The ribonuclease VapC posed a problem in polar recognition. The site in question ran across helices and loops rich in aspartate and glutamate, with hydrophobic side chains scattered among them. Carboxylates give up their water reluctantly, and any antibody covering this surface had to meet that cost.

Target sequence: MSVVVLDTDVASALLRRRVSGVLSEALAESIPAITFVTVGELTKWTLVRRWGPRRLDNLKIFMASMLVLPYDQRVAAQWGELQAYAQLRGRPRPVNDSWIAACCLVRDLPLATFNTRDYLDFAEHEGLDLLATT

Starting antibody Fv, heavy and light variable domains: VH: EVQLVQSGAEVKKPGSSVKVSCKASGGSFSPFRFSWVRQAPGQGLEWMGVIRPKYGSIDYAQKFQGRVTITADESTSTAYMELSSLRSEDTAVYYCARQGGSYSSSNLGYWGQGTLVTVSS VL: NFMLTQPHSVSESPGKTVTISCTRSSGNIGVRYVQWYQQRPGSAPTTVIYRNNERASGVPDRFSGSIDSSSNSASLTISGLKTEDEADYYCQSADSNHRGLVFGGGTKLTVL

Folding the sequences together gives this model.
Amino acid sequence: MSVVVLDTDVASALLRRRVSGVLSEALAESIPAITFVTVGELTKWTLVRRWGPRRLDNLKIFMASMLVLPYDQRVAAQWGELQAYAQLRGRPRPVNDSWIAACCLVRDLPLATFNTRDYLDFAEHEGLDLLATT
Amino acid sequence: EVQLVQSGAEVKKPGSSVKVSCKASGGSFSPFRFSWVRQAPGQGLEWMGVIRPKYGSIDYAQKFQGRVTITADESTSTAYMELSSLRSEDTAVYYCARQGGSYSSSNLGYWGQGTLVTVSS
Amino acid sequence: NFMLTQPHSVSESPGKTVTISCTRSSGNIGVRYVQWYQQRPGSAPTTVIYRNNERASGVPDRFSGSIDSSSNSASLTISGLKTEDEADYYCQSADSNHRGLVFGGGTKLTVL
Repeated sequence: MSVVVLDTDVASALLRRRVSGVLSEALAESIPAITFVTVGELTKWTLVRRWGPRRLDNLKIFMASMLVLPYDQRVAAQWGELQAYAQLRGRPRPVNDSWIAACCLVRDLPLATFNTRDYLDFAEHEGLDLLATT
Repeated sequence: EVQLVQSGAEVKKPGSSVKVSCKASGGSFSPFRFSWVRQAPGQGLEWMGVIRPKYGSIDYAQKFQGRVTITADESTSTAYMELSSLRSEDTAVYYCARQGGSYSSSNLGYWGQGTLVTVSS
Repeated sequence: NFMLTQPHSVSESPGKTVTISCTRSSGNIGVRYVQWYQQRPGSAPTTVIYRNNERASGVPDRFSGSIDSSSNSASLTISGLKTEDEADYYCQSADSNHRGLVFGGGTKLTVL
């Protein structure tokens, strides 16, 4: 089985058992992974939304079932390239999307997202691989 | 415009090796995947392996594991495929192909012209 | 691992419509994008459809691709057949690790 990286929206949907159809079957064939960015974004949501102990325990169990892709110097360098080239193309990209893409690119892993449009520029110019989700 | 130009046809004896080159121009080399695909006379397409020169990611089809070596030279924007212990059934046209620019790593959007390798005694 | 199965040959008259099937042996066809290639004699393949149903640049609107989850298959449909459509057609998908490629066996299209 191969690793598939989830963006934060897909990870959130999976946590809430709202992933179905083709994506659900693709994830069953794969080892799901999240990035350090998604860990941070989910942590932010638990605090902003003031999650209770039961939901926090569910998140803890969910996180334990996931491969977590770390930050390192290769990821940081790739992030800098993505940011710079997107800006030079006149289409600057969000910081966190660029971190997620960098984690995928340095490890040659596909990204699952509900919003492939948000990553198309990285796919076209930097070779980011996007998983079919619908 | 991306172009892939391969080395010329070769005639080889059984048991020897062949190394085919694939020079890329008209686009970035390093971040994209380059696959090698062969086609025996009158037969279908057969995937052999892939390299992504950035960070050195390489995968081989199980059938060729141990006989094929895929490499890349970033300074010349050239990918190579070497097949060893050649047999007559290795007679085929060998293609290199780069992933397409349309955000799918599995789409082979650009193909070299092919290199005929004939294995005969 | 999985196989992609295509009919060996199909034929149809000019102006008519042909559909070439591509059936995946295991796992869901929809979890990886399907590409379609056209190959004329003596030439390298060229992409006609990528990402299941998107036409490559310069490919006429009469070429279309689709996915059918119930039959676990992809289809290439060519309407308004022309004699220049006579070629070999291959479907292709990626394996479970997303870096290996799987080709169908190929279909020879004859336009009579």

All structures and binding outcomes described here were computed, and none was measured. Numbering is sequential along each chain and follows no antibody scheme. Binder residues are labelled heavy or light, and all others belong to VapC. Each variant was made from the best design so far, called the template, and compared with it.

## Variant 1: heavy S105E

Heavy Ser105, in CDR-H3, hydrogen-bonded to Asp129 in a target loop. The prediction made S105E a losing mutation. Glutamate still touched Asp129 but lost the hydrogen bond, while heavy Arg33 and Arg52 gained salt bridges to that aspartate. A longer side chain, particularly an acidic one, probably fitted poorly here.

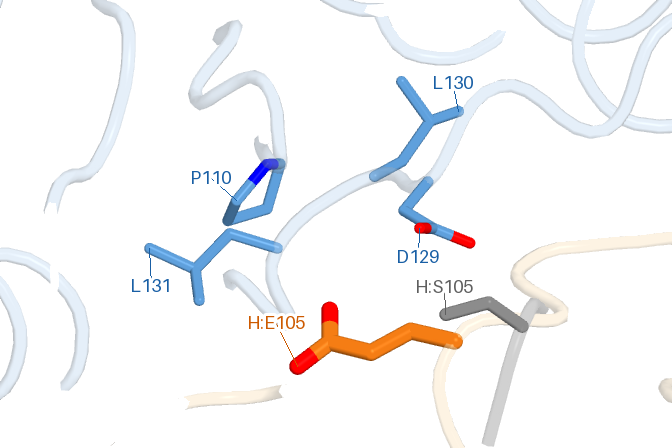
Heavy S105E is shown with the old side chain in gray, the new one in orange, and target Pro110, Asp129, Leu130 and Leu131 in blue. Dashes in these pictures mark polar contacts in a single prediction; the text goes by what most predictions agree on, which may be fewer bonds.

## Variant 2: heavy P31S

Heavy Pro31, in CDR-H1, rested against Glu126. The computed verdict on P31S was stabilizing for binding, and the variant became the template. Serine kept the same contact, so the contacts did not explain the gain.

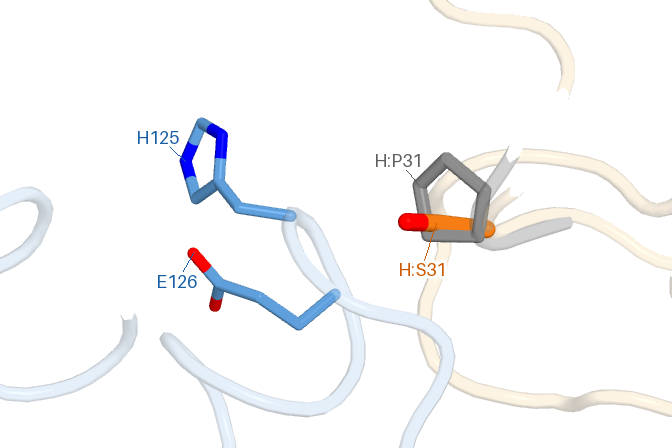
Heavy P31S is shown beside target His125 and Glu126.

## Variant 3: heavy S105G

This mutation removed the heavy Ser105 side chain, a hydrogen-bonding partner of Asp129. The variant was predicted to engage VapC far less strongly than the template. Glycine made no lasting contact, and although heavy Ser102 picked up Asp129 and Leu130, light-chain contacts with Val22 and Asp108 disappeared. Added flexibility may have let the loop settle differently in this background.

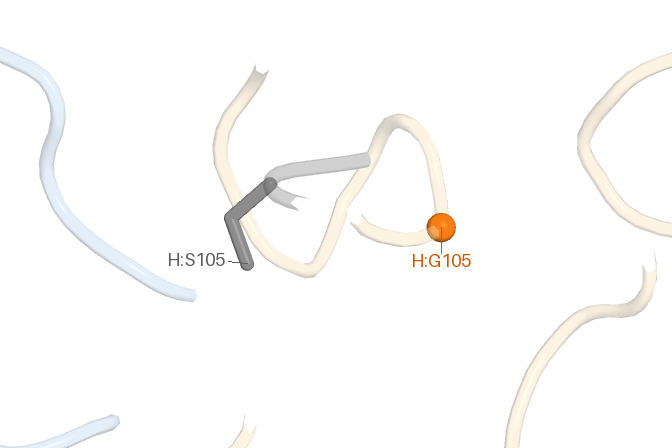
Heavy S105G is shown with the old binder laid onto the new pose and no target residue near enough to draw.

## Variant 4: heavy R52G and Y103F, light N28F

Heavy Arg52 in CDR-H2 touched Asp108 and bonded to the Glu126 backbone, heavy Tyr103 lay against Leu120 and Ala123, and light Asn28 in CDR-L1 hydrogen-bonded to Glu25. With all three mutated, the binder was expected to underperform the template by a wide margin. Both heavy positions lost their contacts, and light Phe28 met Val22 and Glu25 without a hydrogen bond. Stripping polar partners from an acidic surface was a plausible cause, though no mutation was isolated.

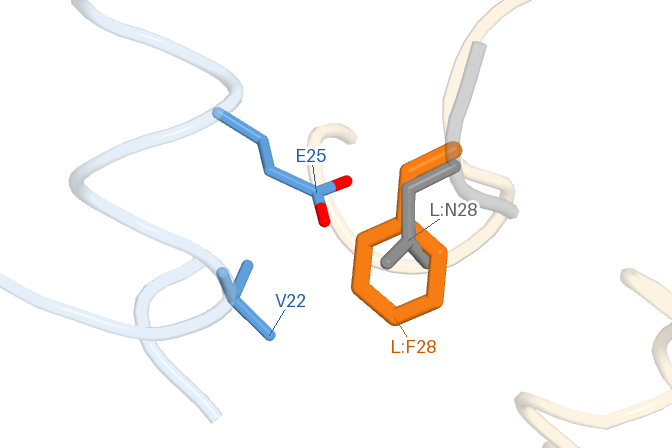
Light N28F is shown with target Val22 and Glu25.

## Variant 5: heavy S57H, light A94S and N97S

Heavy Ser57 in CDR-H2 lay against Asp108. In CDR-L3, light Ala94 had no stable target contact and light Asn97 only grazed Ser2. In the model this variant looked like a better binder, and it became the template. Heavy His57 reached Arg107 as well as Asp108 and hydrogen-bonded to the Val106 backbone. The light serines added no contacts, but light Arg99 gained a bond to the Asp108 backbone. Either new bond may have helped, and credit belonged to the set.

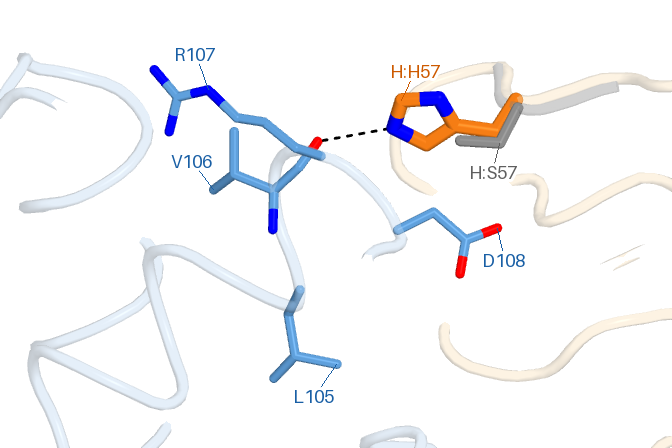
Heavy S57H is shown with target Leu105, Val106, Arg107 and Asp108.

## Variant 6: heavy H57T and S105G

Heavy His57 spanned Val106 to Asp108, and heavy Ser105 still bonded to Asp129. The pair of mutations was a predicted loser by a large margin. Threonine bonded to Asp108 but gave up Val106 and Arg107, glycine left Asp129, and heavy Ser31 and Phe32 lost contacts along His125 to Gly127. The resemblance to variant 3 suggested that glycine contributed, leaving threonine's effect unknown.

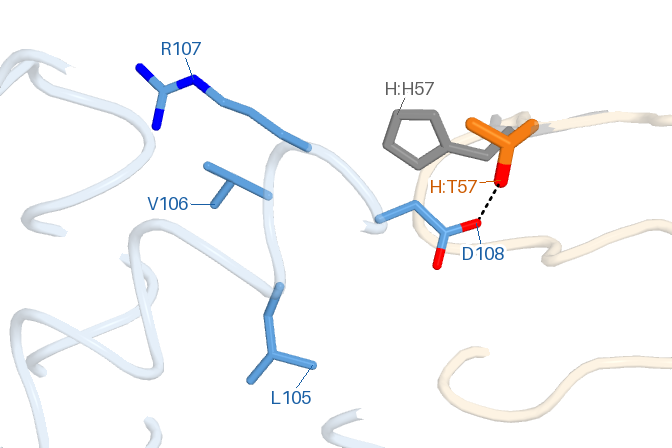
Heavy H57T is shown against target Leu105 through Asp108.

## Variant 7: light A56P

Light Ala56, in CDR-L2, had no persistent contact with VapC. The computed verdict on A56P was neutral, and the template stood. Proline likewise stayed off the target, which probably explained the indifference.

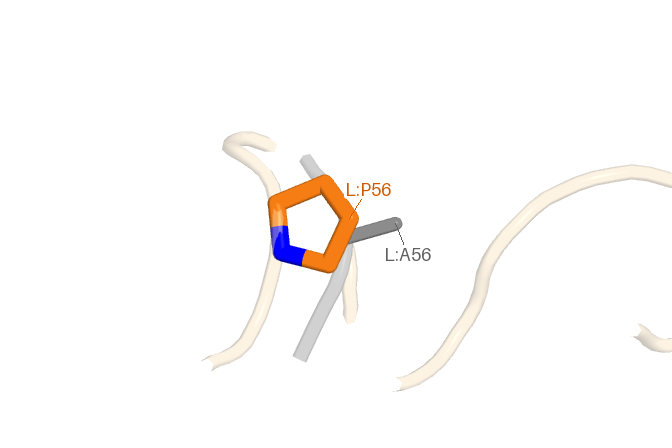
Light A56P is shown with no target residue close enough to draw.

## Variant 8: heavy S31Y and S102H, light S96Y

Heavy Ser31 touched Glu126, heavy Ser102 brushed Ala123, and light Ser96 made a backbone hydrogen bond to Ser2. The variant was predicted to engage VapC about as strongly as the template and was not kept. Heavy Tyr31 added hydrogen bonds to Gln78 and Glu81 and contact with Tyr85, light Tyr96 added Glu29, and heavy His102 grazed Glu124. Heavy Gln99, however, lost its bond to the Gly127 backbone. That loss, or the cost of burying more polar groups, may have offset the additions.

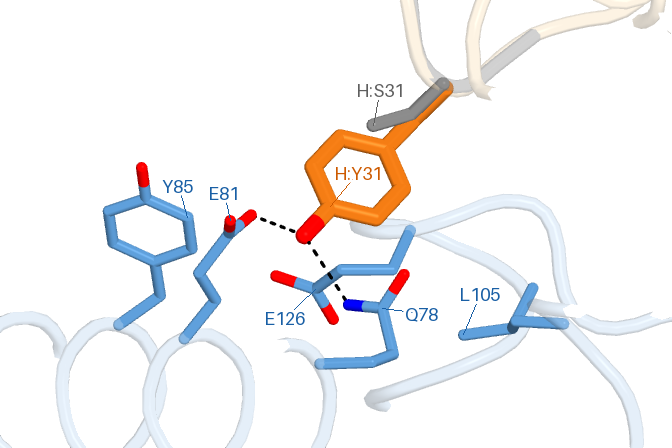
Heavy S31Y is shown among target Gln78, Glu81, Tyr85, Leu105 and Glu126.

## Variant 9: heavy S105G, light L101A

Heavy Ser105 held its hydrogen bond to Asp129, while light Leu101 in CDR-L3 made no sustained target contact. With both mutations included, the binder was expected to outbind the template, and both were carried forward. This time heavy Gly105 bonded to Asp129 through its backbone, and heavy Gln99 settled against Gly127. Light Ala101 remained off the target, but its smaller size may have given CDR-H3 room to reposition. That remained an inference, since L101A was never tried alone and the earlier glycine variants also differed elsewhere.

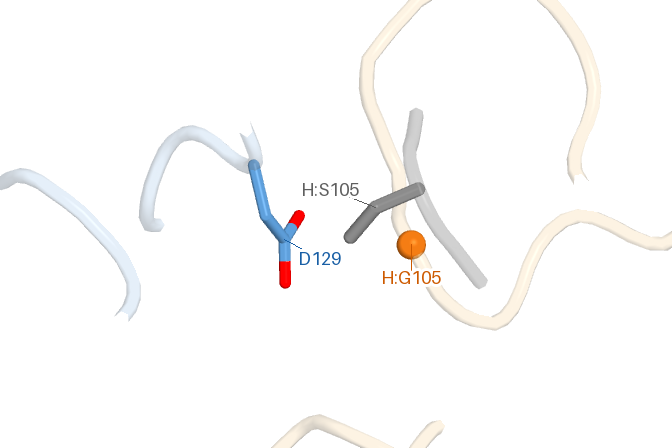
Heavy S105G is shown with target Asp129.

## Variant 10: light V31R

Light Val31, in CDR-L1, sat against Glu25 and Ala26 on a target helix. As modelled, V31R looked like a far worse binder than the template. Arginine formed a salt bridge with Glu29 but left Ala26, and light Asn28 lost its packing against Glu25. The ion pair apparently could not replace the close fit of a compact side chain.

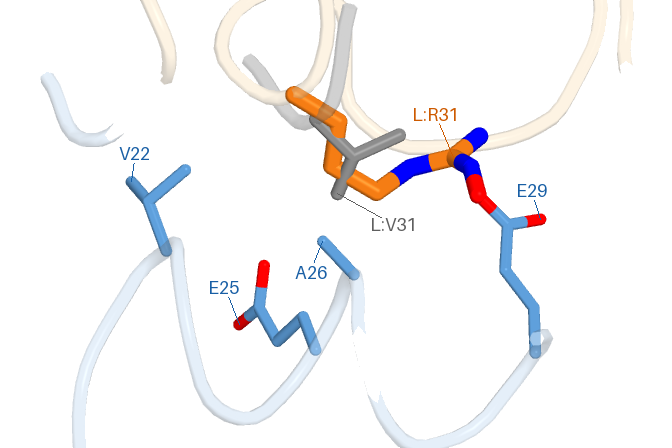
Light V31R is shown with target Val22, Glu25, Ala26 and Glu29.

## Variant 11: heavy S104H

Heavy Ser104, in CDR-H3, only skimmed Asp129. The prediction marked S104H as a loser for binding. Histidine made slight contact with Glu124 and heavy Ser102 gained a bond to Asp129, but heavy Gln99 lost its hold on Gly127. The larger ring may have disturbed the loop.

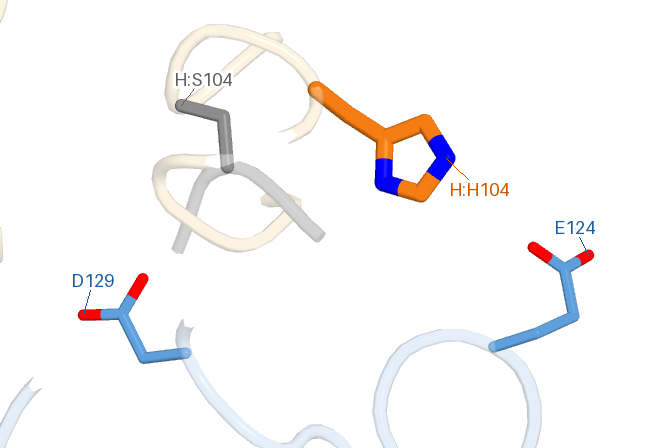
Heavy S104H is shown with target Glu124 and Asp129.

## Variant 12: heavy S31R and F32L

Heavy Ser31 touched Glu126, and heavy Phe32 covered Glu124, His125 and Gly127. The computed verdict on the pair was destabilizing for binding. Arginine formed a salt bridge with Glu126 but came near the like-charged Arg89, while leucine only brushed His125 to Gly127. Repulsion, lost aromatic packing or both could have been responsible.

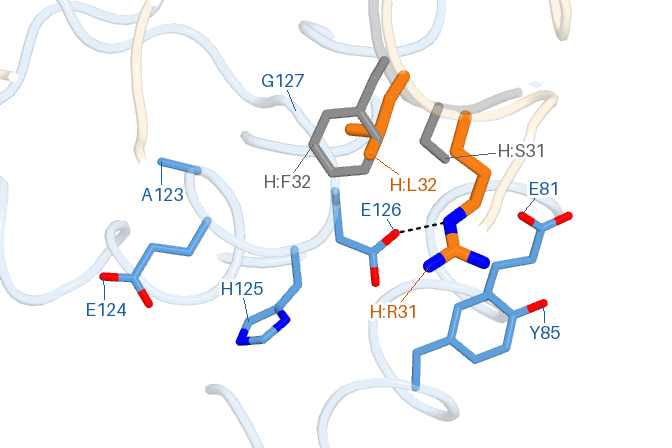
Heavy S31R and F32L are shown with target Glu81, Tyr85 and Ala123 through Gly127.

## Variant 13: heavy K54L

Heavy Lys54, in CDR-H2, formed a salt bridge with Glu81 on a target helix. The K54L variant was predicted to engage VapC far less strongly than the template. Leucine scarcely reached Gln78, and heavy Tyr55 lost its hydrogen bond to that residue. The charge pair had probably anchored this part of the loop.

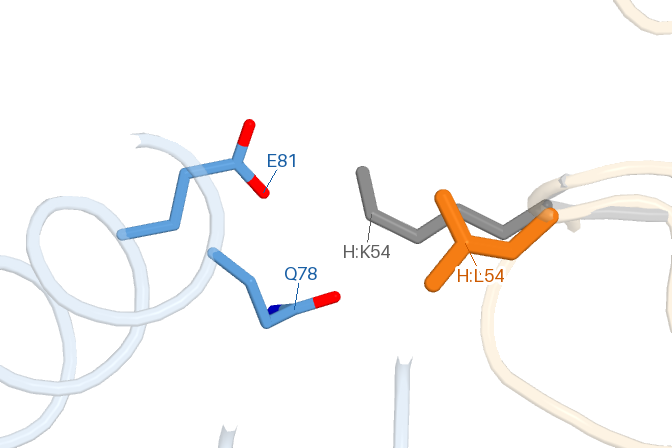
Heavy K54L is shown with target Gln78 and Glu81.

## Variant 14: heavy G105R

Heavy Gly105 bonded to Asp129 through its backbone. With G105R included, the binder was expected to fall far short of the template. The new arginine made a salt bridge with Asp129, but heavy Arg33 lost its own bridge there, and heavy Arg52 lost its bridge to Asp108 and its bond to the Gly127 backbone. As with glutamate, a long side chain seemed ill suited, here perhaps because it displaced established partners.

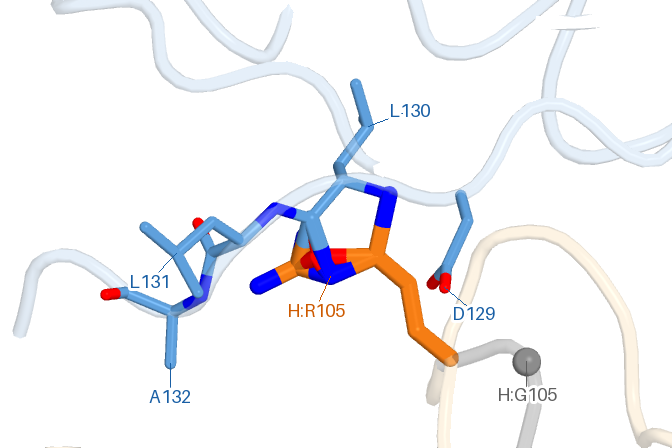
Heavy G105R is shown with target Asp129, Leu130, Leu131 and Ala132.

## The resulting design

The best design was variant 9, which carried heavy P31S, S57H and S105G with light A94S, N97S and L101A. It was predicted to bind far better than the starting Fv, and its interface was modelled with confidence.

Final sequence: VH: EVQLVQSGAEVKKPGSSVKVSCKASGGSFSSFRFSWVRQAPGQGLEWMGVIRPKYGHIDYAQKFQGRVTITADESTSTAYMELSSLRSEDTAVYYCARQGGSYSGSNLGYWGQGTLVTVSS VL: NFMLTQPHSVSESPGKTVTISCTRSSGNIGVRYVQWYQQRPGSAPTTVIYRNNERASGVPDRFSGSIDSSSNSASLTISGLKTEDEADYYCQSSDSSHRGAVFGGGTKLTVL

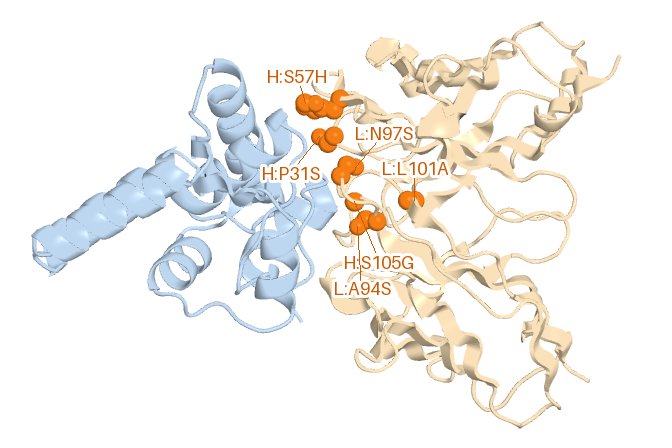
The whole final complex is shown with VapC in pale blue, the binder in pale orange, and side chains that differ from the start as orange spheres.

The predictions favored well-placed cations facing the target's carboxylates: heavy Lys54 at Glu81, heavy Arg52 at Asp108, and heavy Arg33 at Asp108 and Asp129. Around them, the preferred design hydrogen-bonded to target backbone through heavy His57, heavy Gln99 and light Arg99. It also kept an aromatic ring at heavy 32, a polar partner for Glu25 at light 28, and a compact hydrophobic residue at light 31.

Small residues were favored at heavy 104 and 105, although glycine at heavy 105 was part of a predicted gain only alongside light Ala101. Serine was preferred to proline at heavy 31. The predictions argued against removing established charge pairs, adding bulk beside Asp129, and introducing arginine merely because the surface was acidic. Every added arginine found a salt bridge, yet each variant carrying one was predicted to bind worse.